Designing an antibody Fv against a DUF6898 domain

The starting design is an antibody Fv that sits across the loops, strands and a helix of a DUF6898 domain-containing protein from a Rhodospirillales bacterium. All structures and binding outcomes here come from prediction, with nothing measured.

Target sequence: MEYKNVKLRKVYFEFHQVGRARKCVAIDPITGREITMVCAPGYSVSALKKMAARKLAYVIWKDREKRRQT

Starting design: VH: EVQLVESGGGLVQPGGSLRLSCAASGFTIKRREMSWVRQAPGKGLEWVATIDYKPSDTYYLDSVKGRFTISRDSSKNTLYLQMNSLRAEDTAVYYCAPLGSEDLGYWGQGTLVTVSS VL: DIQMTQSPSSLSASVGDRVTITCKASQNIDNYLAWYQQKPGKAPKTLIYLASYLQTGVPSRFSGSGSGTDFTLTISSLQPEDFATYFCLQYKSDKPTFGQGTKVEIK

Backbone model:
């Protein structure tokens, strides 16, 4: 998938407990884009960060594709 | 429409202080890396300061460190530069920008700071 | 800190010429390089981000290439409105730095 080629200089992460659910927010400070992901049980913090960063990369890729098509 | 409007420049004596403002519209500066850039008359562009995702993550040009403070107020969508102990060498037009931005093609018009006796 | 060296500092060219401007970084910056255009008395505007992506509204005669330490801005056929000063910027580090600029003048 082409969004796998999106490289992020840095990504910031926040972890929040909301009731019984844990959520991971990933933020790219260059674009100001962020995503929120529900943390699946059984994954390490490192794995959750990778999953959230990949979702963020997809959102950034979609933004770039939308600009190219206009 | 994406817009950045700098203000607060003026004439000030050496040793004086000024606070610059940069009002952003059409995008939010919250959690975005934001910078001040200056240009002395007839000279090139010089990066001055950056504030990153966390307000405590600030970076400065060595010659302004300890004298200038970058900050933002996310509720007003406004970036600030507090300039203390001003020197003649700080005379420049000051711009704000999200450097490396993919969605902002233009900077604002800048605000002129003149430090003169 | 990362230093950016632009070449040349100035050049003279005619309408229709192919113009090439280079930037060298003192260390690897991947593709975190932008190009800006500034006309006298005006604010800079973005031409290119991430070394090679054209900003919205920038004519296709502008292109950027390179990665790592060596980068090039090319204007394939210079137009009258392209006479300006051009700056590169590295934004890999938390302390961004500009090149000294390249003034493109009418021959």

Numbering is sequential along each chain, and residues not marked VH or VL belong to the target. In CDR-H1, VH Glu33 forms salt bridges with Arg9 and Lys10, VH Arg31 pairs with Glu14 and Glu34, and VH Arg32 holds the Thr31 backbone. From CDR-H2, VH Asp52 and VH Tyr53 lie against Tyr12, while VH Glu102 in CDR-H3 reaches the helix at Arg64 and Arg67. CDR-L1 and CDR-L3 gather around Arg9 and Lys10. Each step edits the current lead, initially this design, and is compared with it.

1. Is VL Y32F likely to strengthen binding? No, it is predicted to be neutral. Losing the hydroxyl costs this CDR-L1 residue its hydrogen bond to the Arg9 backbone, but the ring stays against Arg9 and also meets Lys7. Contacts come and go elsewhere too, and the changes seem to cancel. The edit is not kept.

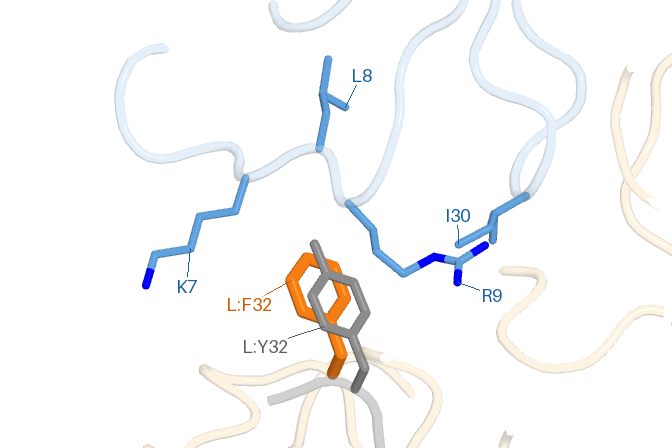
VL Y32F beside target Lys7, Leu8, Arg9 and Ile30, with the old side chain gray, the new one orange and target residues blue. Only one of the repeated predictions is pictured each time, with dashes for its possible hydrogen bonds; the description keeps to bonds found in a majority of the models.

2. Is a variant with VH D52Q, VH D103R, VL L50E and VL K92Y a stronger or weaker binder than the current lead? Weaker, by prediction. VH Gln52 reduces the Lys10 salt bridge to a hydrogen bond and leaves Tyr12, while VL Tyr92 loses a backbone hydrogen bond to Arg9. VH Arg103 only grazes Thr31. VL Glu50 gains salt bridges with Arg64 and Arg67, apparently too little compensation, and the set is dropped.

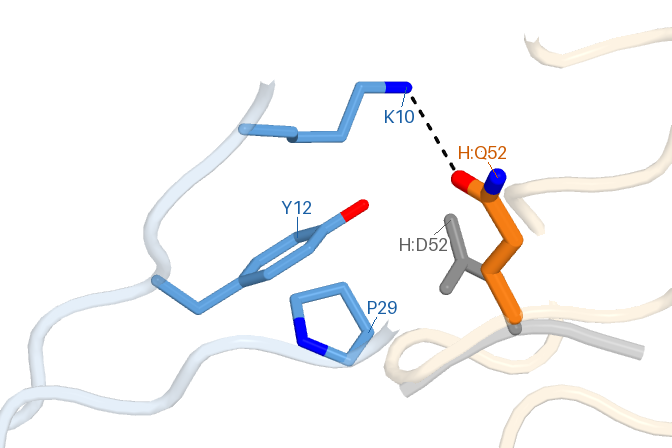
VH D52Q with target Lys10, Tyr12 and Pro29.

3. If we introduce VL D94N, should we expect the binder to improve? No, expect no meaningful change. The salt bridge from this CDR-L3 residue to Lys10 becomes a hydrogen bond, which suggests that a neutral polar partner suffices here. VL Asp94 stays.

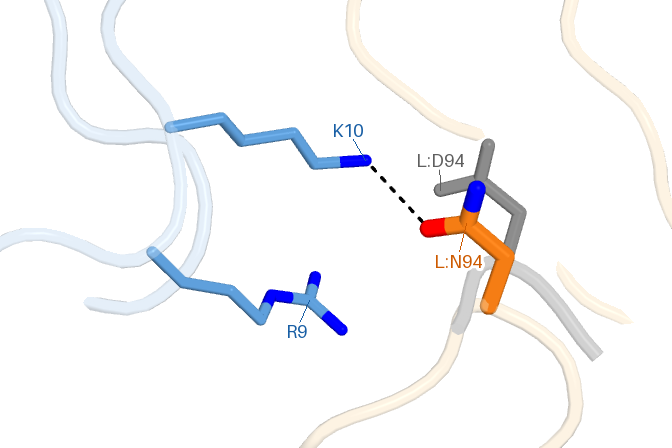
VL D94N with target Arg9 and Lys10.

4. Were the binder to carry VH E33G, VH Y53D, VL Y32K and VL S93G, how would it fare? Likely far worse than the current lead, with no reliable pose to inspect. The edits remove the VH Glu33 salt bridges and the VH Tyr53 ring that covers Tyr12 and Ile27. They also put like charges where the binder meets Glu14 and Arg9. Any of these could contribute, and none is kept.

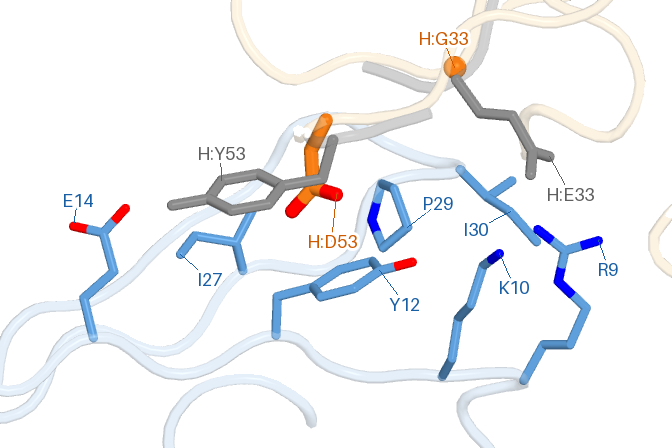
VH Y53D and VH E33G laid onto the earlier design's pose, near target Arg9, Lys10, Tyr12, Glu14, Ile27 and Pro29.

5. How do VH R31A, VH E102S, VL Y49G and VL L50I look for binding? Poor; predicted binding deteriorates. VH Ala31 cannot pair with Glu14 and Glu34, nor VH Ser102 with Arg64 and Arg67, and framework VL Gly49 falls out of contact. VL Ile50 does rest against Arg64, but the lost salt bridges probably count for more. The current lead stands.

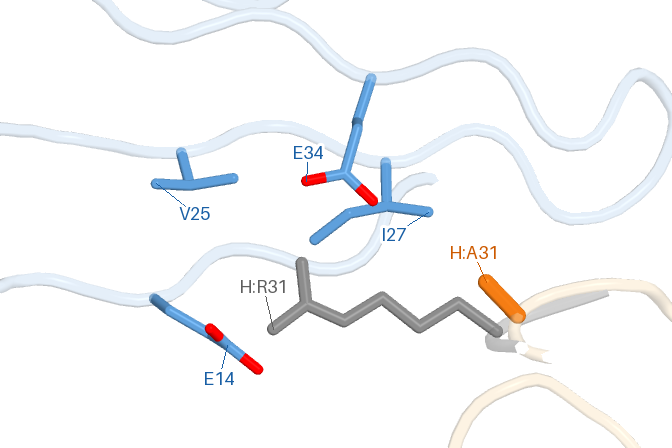
VH R31A with target Glu14, Val25, Ile27 and Glu34.

6. Is VL L50V likely to strengthen binding? Yes, likely. In CDR-L2, leucine only brushes Arg64, whereas the shorter, branched valine settles against it. VL Asp30 also gains a salt bridge with Lys7, and VL Tyr32 a hydrogen bond to its backbone. Since isoleucine meets Arg64 too, in a losing set, the benefit may lie partly in this wider adjustment. This variant becomes the current lead.

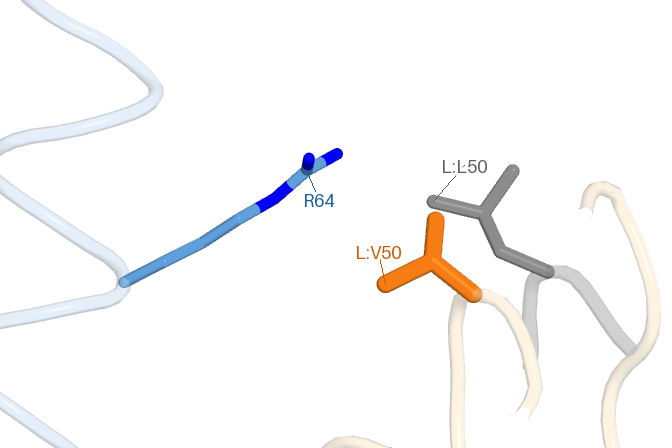
VL L50V with target Arg64.

7. Is a variant with VH E33D, VH G100L, VL Y49K and VL S93T a stronger or weaker binder? Much weaker in the prediction, which finds no dependable pose. The shorter VH Asp33 may fall short of Arg9 and Lys10, VH Leu100 may crowd Ile30, and VL Lys49 brings positive charge toward Arg67. VL Thr93 adds a branch beside Arg9. These possible causes cannot be separated, and the set is discarded.

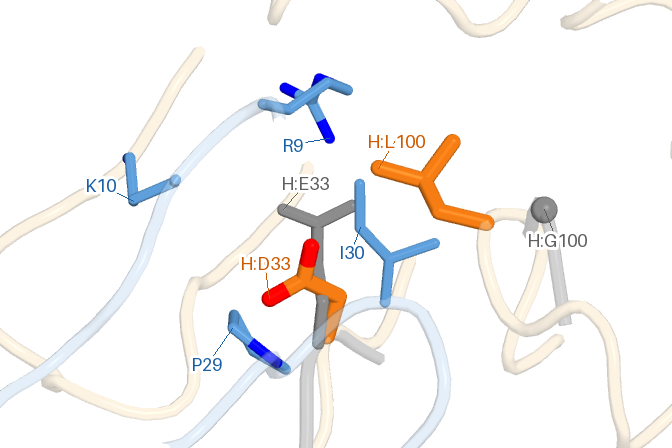
VH E33D and VH G100L with target Arg9, Lys10, Pro29 and Ile30.

8. If we introduce VL D30K, VL N31D, VL V50L and VL Y53F, should we expect improvement? No, expect a decline. VL Lys30 gives up the Lys7 salt bridge, and VL Asp31 finds no steady partner. VL Leu50 loosens the contact with Arg64, while VL Phe53 stays on the helix but cannot hydrogen-bond to Arg68. Undoing the helpful valine is a plausible cause, and the current lead is unchanged.

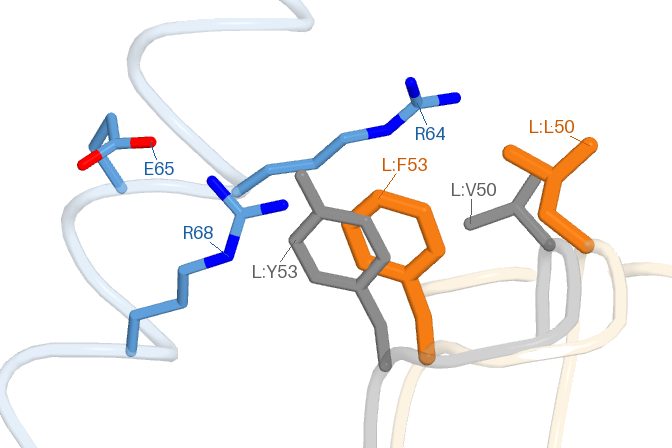
VL Y53F and VL V50L with target Arg64, Glu65 and Arg68.

9. Were the binder to carry VL Y32F now, how would it fare? Likely better than the current lead. The ring gives up hydrogen bonds to the Lys7 and Arg9 backbone and its contact with Ile30, and lies along Lys7, Leu8 and Arg9 instead. This broader nonpolar fit may explain the gain. The same edit is neutral in step 1, so its value appears to depend on VL Val50. It is carried forward.

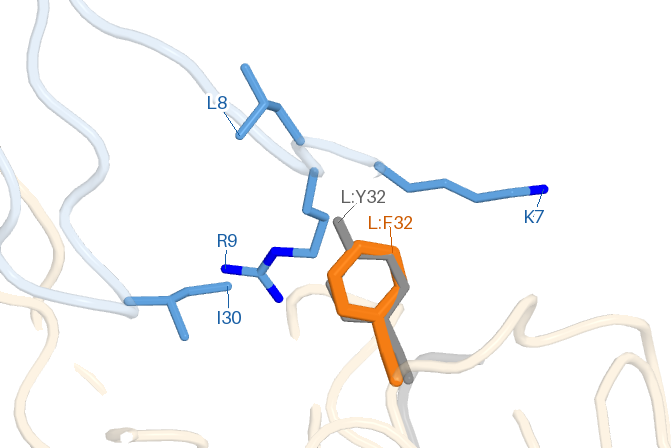
VL Y32F with target Lys7, Leu8, Arg9 and Ile30.

10. How does VL Y53F look on its own? Unremarkable, with predicted binding about unchanged. The CDR-L2 ring remains against Arg64 but slips away from Arg68. The hydroxyl seems to matter little, and the edit is not taken up at this step.

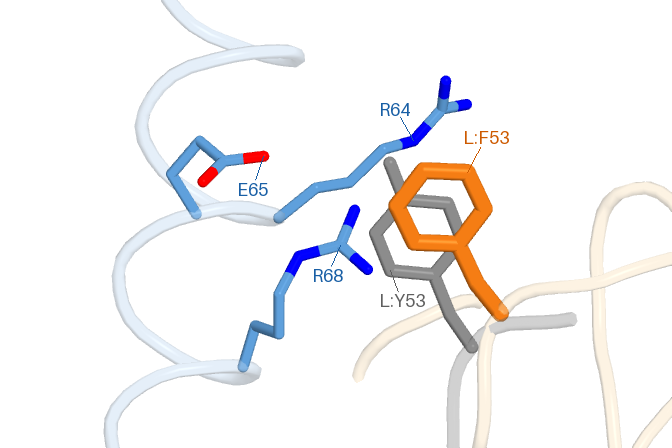
VL Y53F with target Arg64, Glu65 and Arg68.

11. Are VH D52S, VH Y53L, VH S101G and VL Y53F together likely to strengthen binding? Yes, likely. VH Ser52 gives up the Lys10 salt bridge but still hydrogen-bonds to Tyr12. VH Leu53 keeps Tyr12 and Ile27 while losing Glu14 and Pro29. VH Gly101, like the serine, only skims Ile30, and VL Phe53 spans Arg64, Arg67 and Arg68. VH Lys54 and VH Asp57 now meet Tyr12, so the smaller side chains may let CDR-H2 close around it. No edit can be credited alone, and all join the current lead.

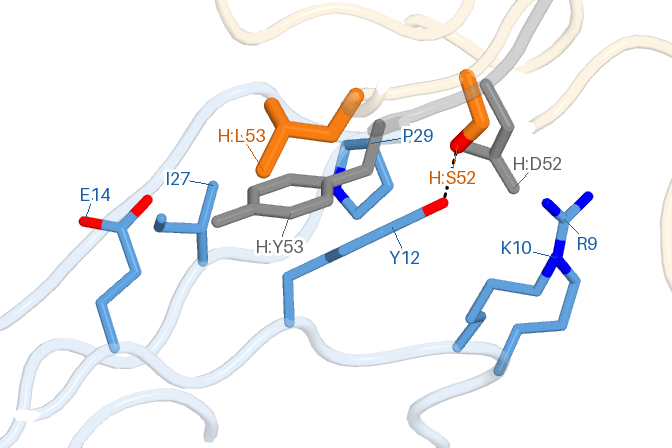
VH Y53L and VH D52S with target Arg9, Lys10, Tyr12, Glu14, Ile27 and Pro29.

12. Is the VH K54R variant a stronger or weaker binder? Neither; it is predicted to be about on par. Arginine rests on Tyr12 just as lysine does, so either long, basic side chain appears to serve. VH Lys54 is retained.

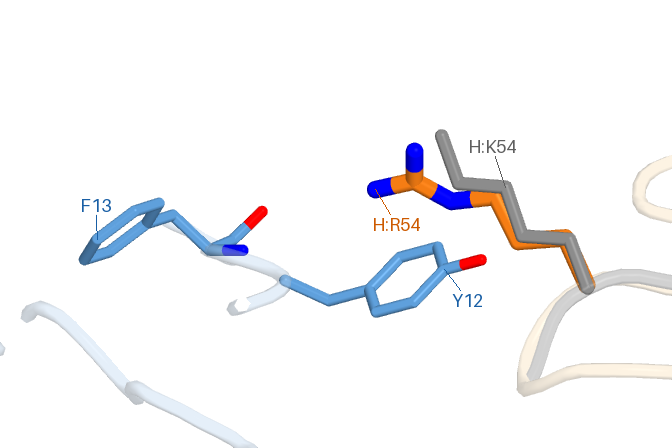
VH K54R with target Tyr12 and Phe13.

13. If we introduce VL D30K alone, should we expect improvement? No, expect little difference. The salt bridge from VL Asp30 to Lys7 is already absent after step 11, and lysine keeps the remaining contact, which may be why reversing the charge is tolerated. The edit is left out.

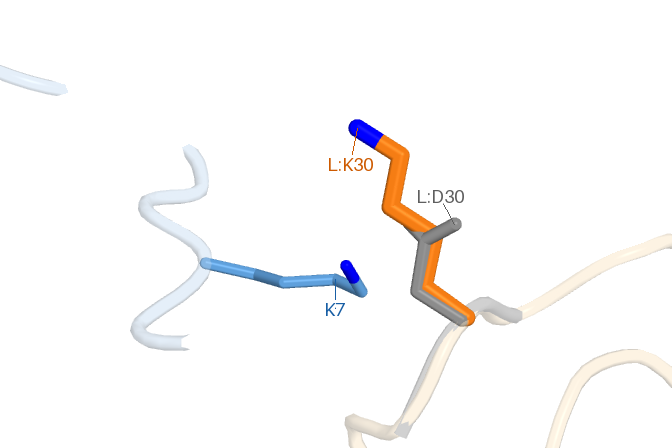
VL D30K with target Lys7.

14. Were the binder to carry VH L53F, VH G101H, VH D103E and VL Y49V, how would it fare? Likely worse than the current lead. VH Phe53 reaches Glu14 and VH His101 hydrogen-bonds to the Thr31 backbone, while VH Glu103 pairs with Arg33 but approaches the like-charged Asp63. VH Ser52 loses Tyr12, VH Arg32 loses the Ile30 backbone, and VL Val49 cannot keep the hydrogen bond to Arg67. The new contacts seem to come at the expense of better ones, and the set is dropped.

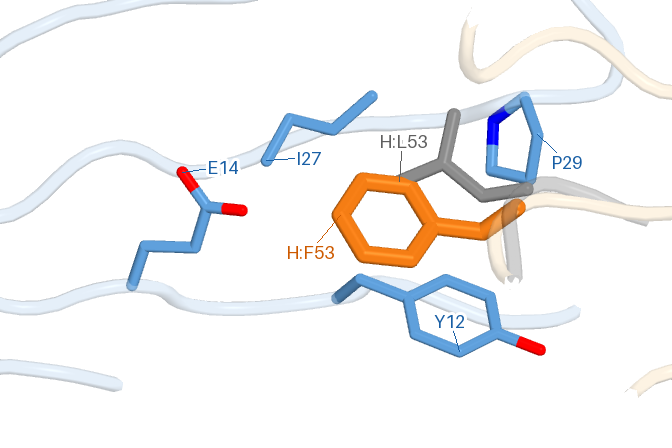
VH L53F with target Tyr12, Glu14, Ile27 and Pro29.

15. How does VL N31D look for binding? Unremarkable, with no real change predicted. Either side chain sits at the fringe of Lys7, and the added charge forms no salt bridge. VL Asn31 stays.

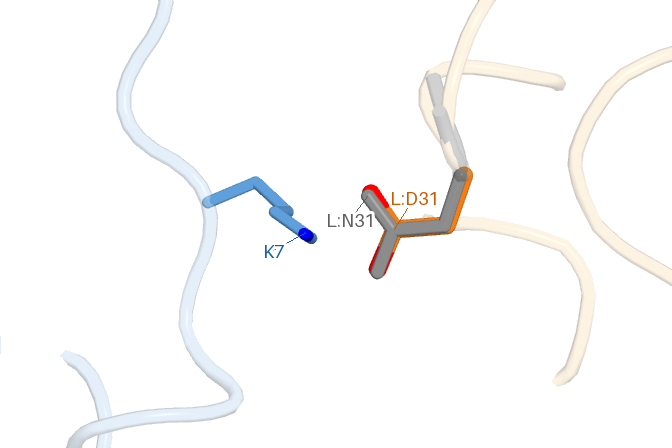
VL N31D with target Lys7.

16. Are VH R31F, VH R32S, VH S52T and VL V50G likely to strengthen binding? No, they probably weaken it greatly, and no trustworthy pose emerges. The edits remove the arginines that hold Glu34 and the Ile30 and Thr31 backbone, add a methyl group beside Tyr12, and strip the valine from Arg64. Their separate effects are unknown, and none is kept.

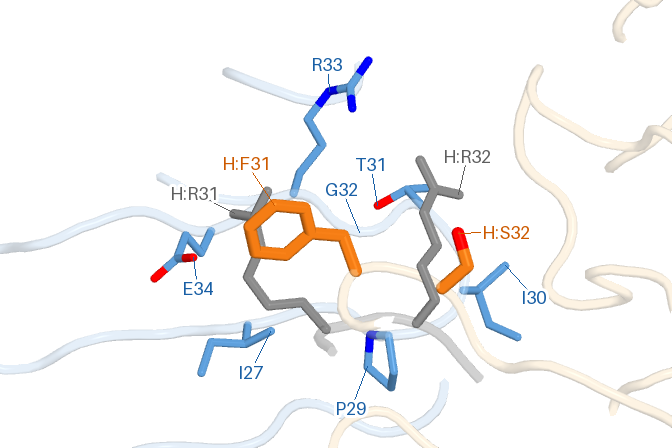
VH R31F and VH R32S laid onto the earlier design's pose, near target Ile27, Ile30, Thr31, Gly32 and Glu34.

The best design is the one from step 11, carrying VH D52S, VH Y53L, VH S101G, VL Y32F, VL L50V and VL Y53F. It has a confidently modelled interface and is predicted to bind far better than the starting design.

Final design: VH: EVQLVESGGGLVQPGGSLRLSCAASGFTIKRREMSWVRQAPGKGLEWVATISLKPSDTYYLDSVKGRFTISRDSSKNTLYLQMNSLRAEDTAVYYCAPLGGEDLGYWGQGTLVTVSS VL: DIQMTQSPSSLSASVGDRVTITCKASQNIDNFLAWYQQKPGKAPKTLIYVASFLQTGVPSRFSGSGSGTDFTLTISSLQPEDFATYFCLQYKSDKPTFGQGTKVEIK

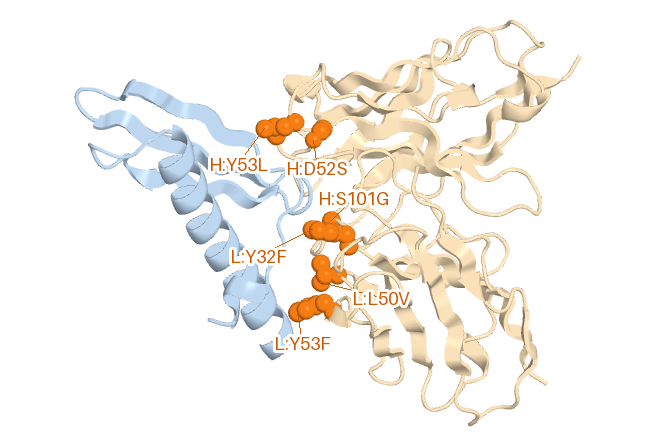
The whole final complex, with the target pale blue, the binder pale orange and side chains that differ from the start as orange spheres.

For this target, the predictions favor keeping the charged anchors: VH Glu33 at Arg9, VH Glu102 at Arg64 and Arg67, VH Arg31 at Glu34, and VH Arg32 along the Ile30 and Thr31 backbone. Every variant that alters them does worse, though always with other edits present. Around these anchors, the predictions favor close nonpolar fit, with VL Val50 on Arg64 and VL Phe32 along Lys7 to Arg9. At Tyr12 they favor the combination of a small polar VH Ser52 and an aliphatic VH Leu53, while either aromatic ring tried at VL 53 suits the helix.

VH 54, VL 30, VL 31 and VL 94 tolerate the single edits tried, without predicted gain. The results argue against stripping the anchors, crowding CDR-H2 and CDR-H3, or replacing VL Tyr49, and against assuming that an extra salt bridge pays for disturbing the fit elsewhere.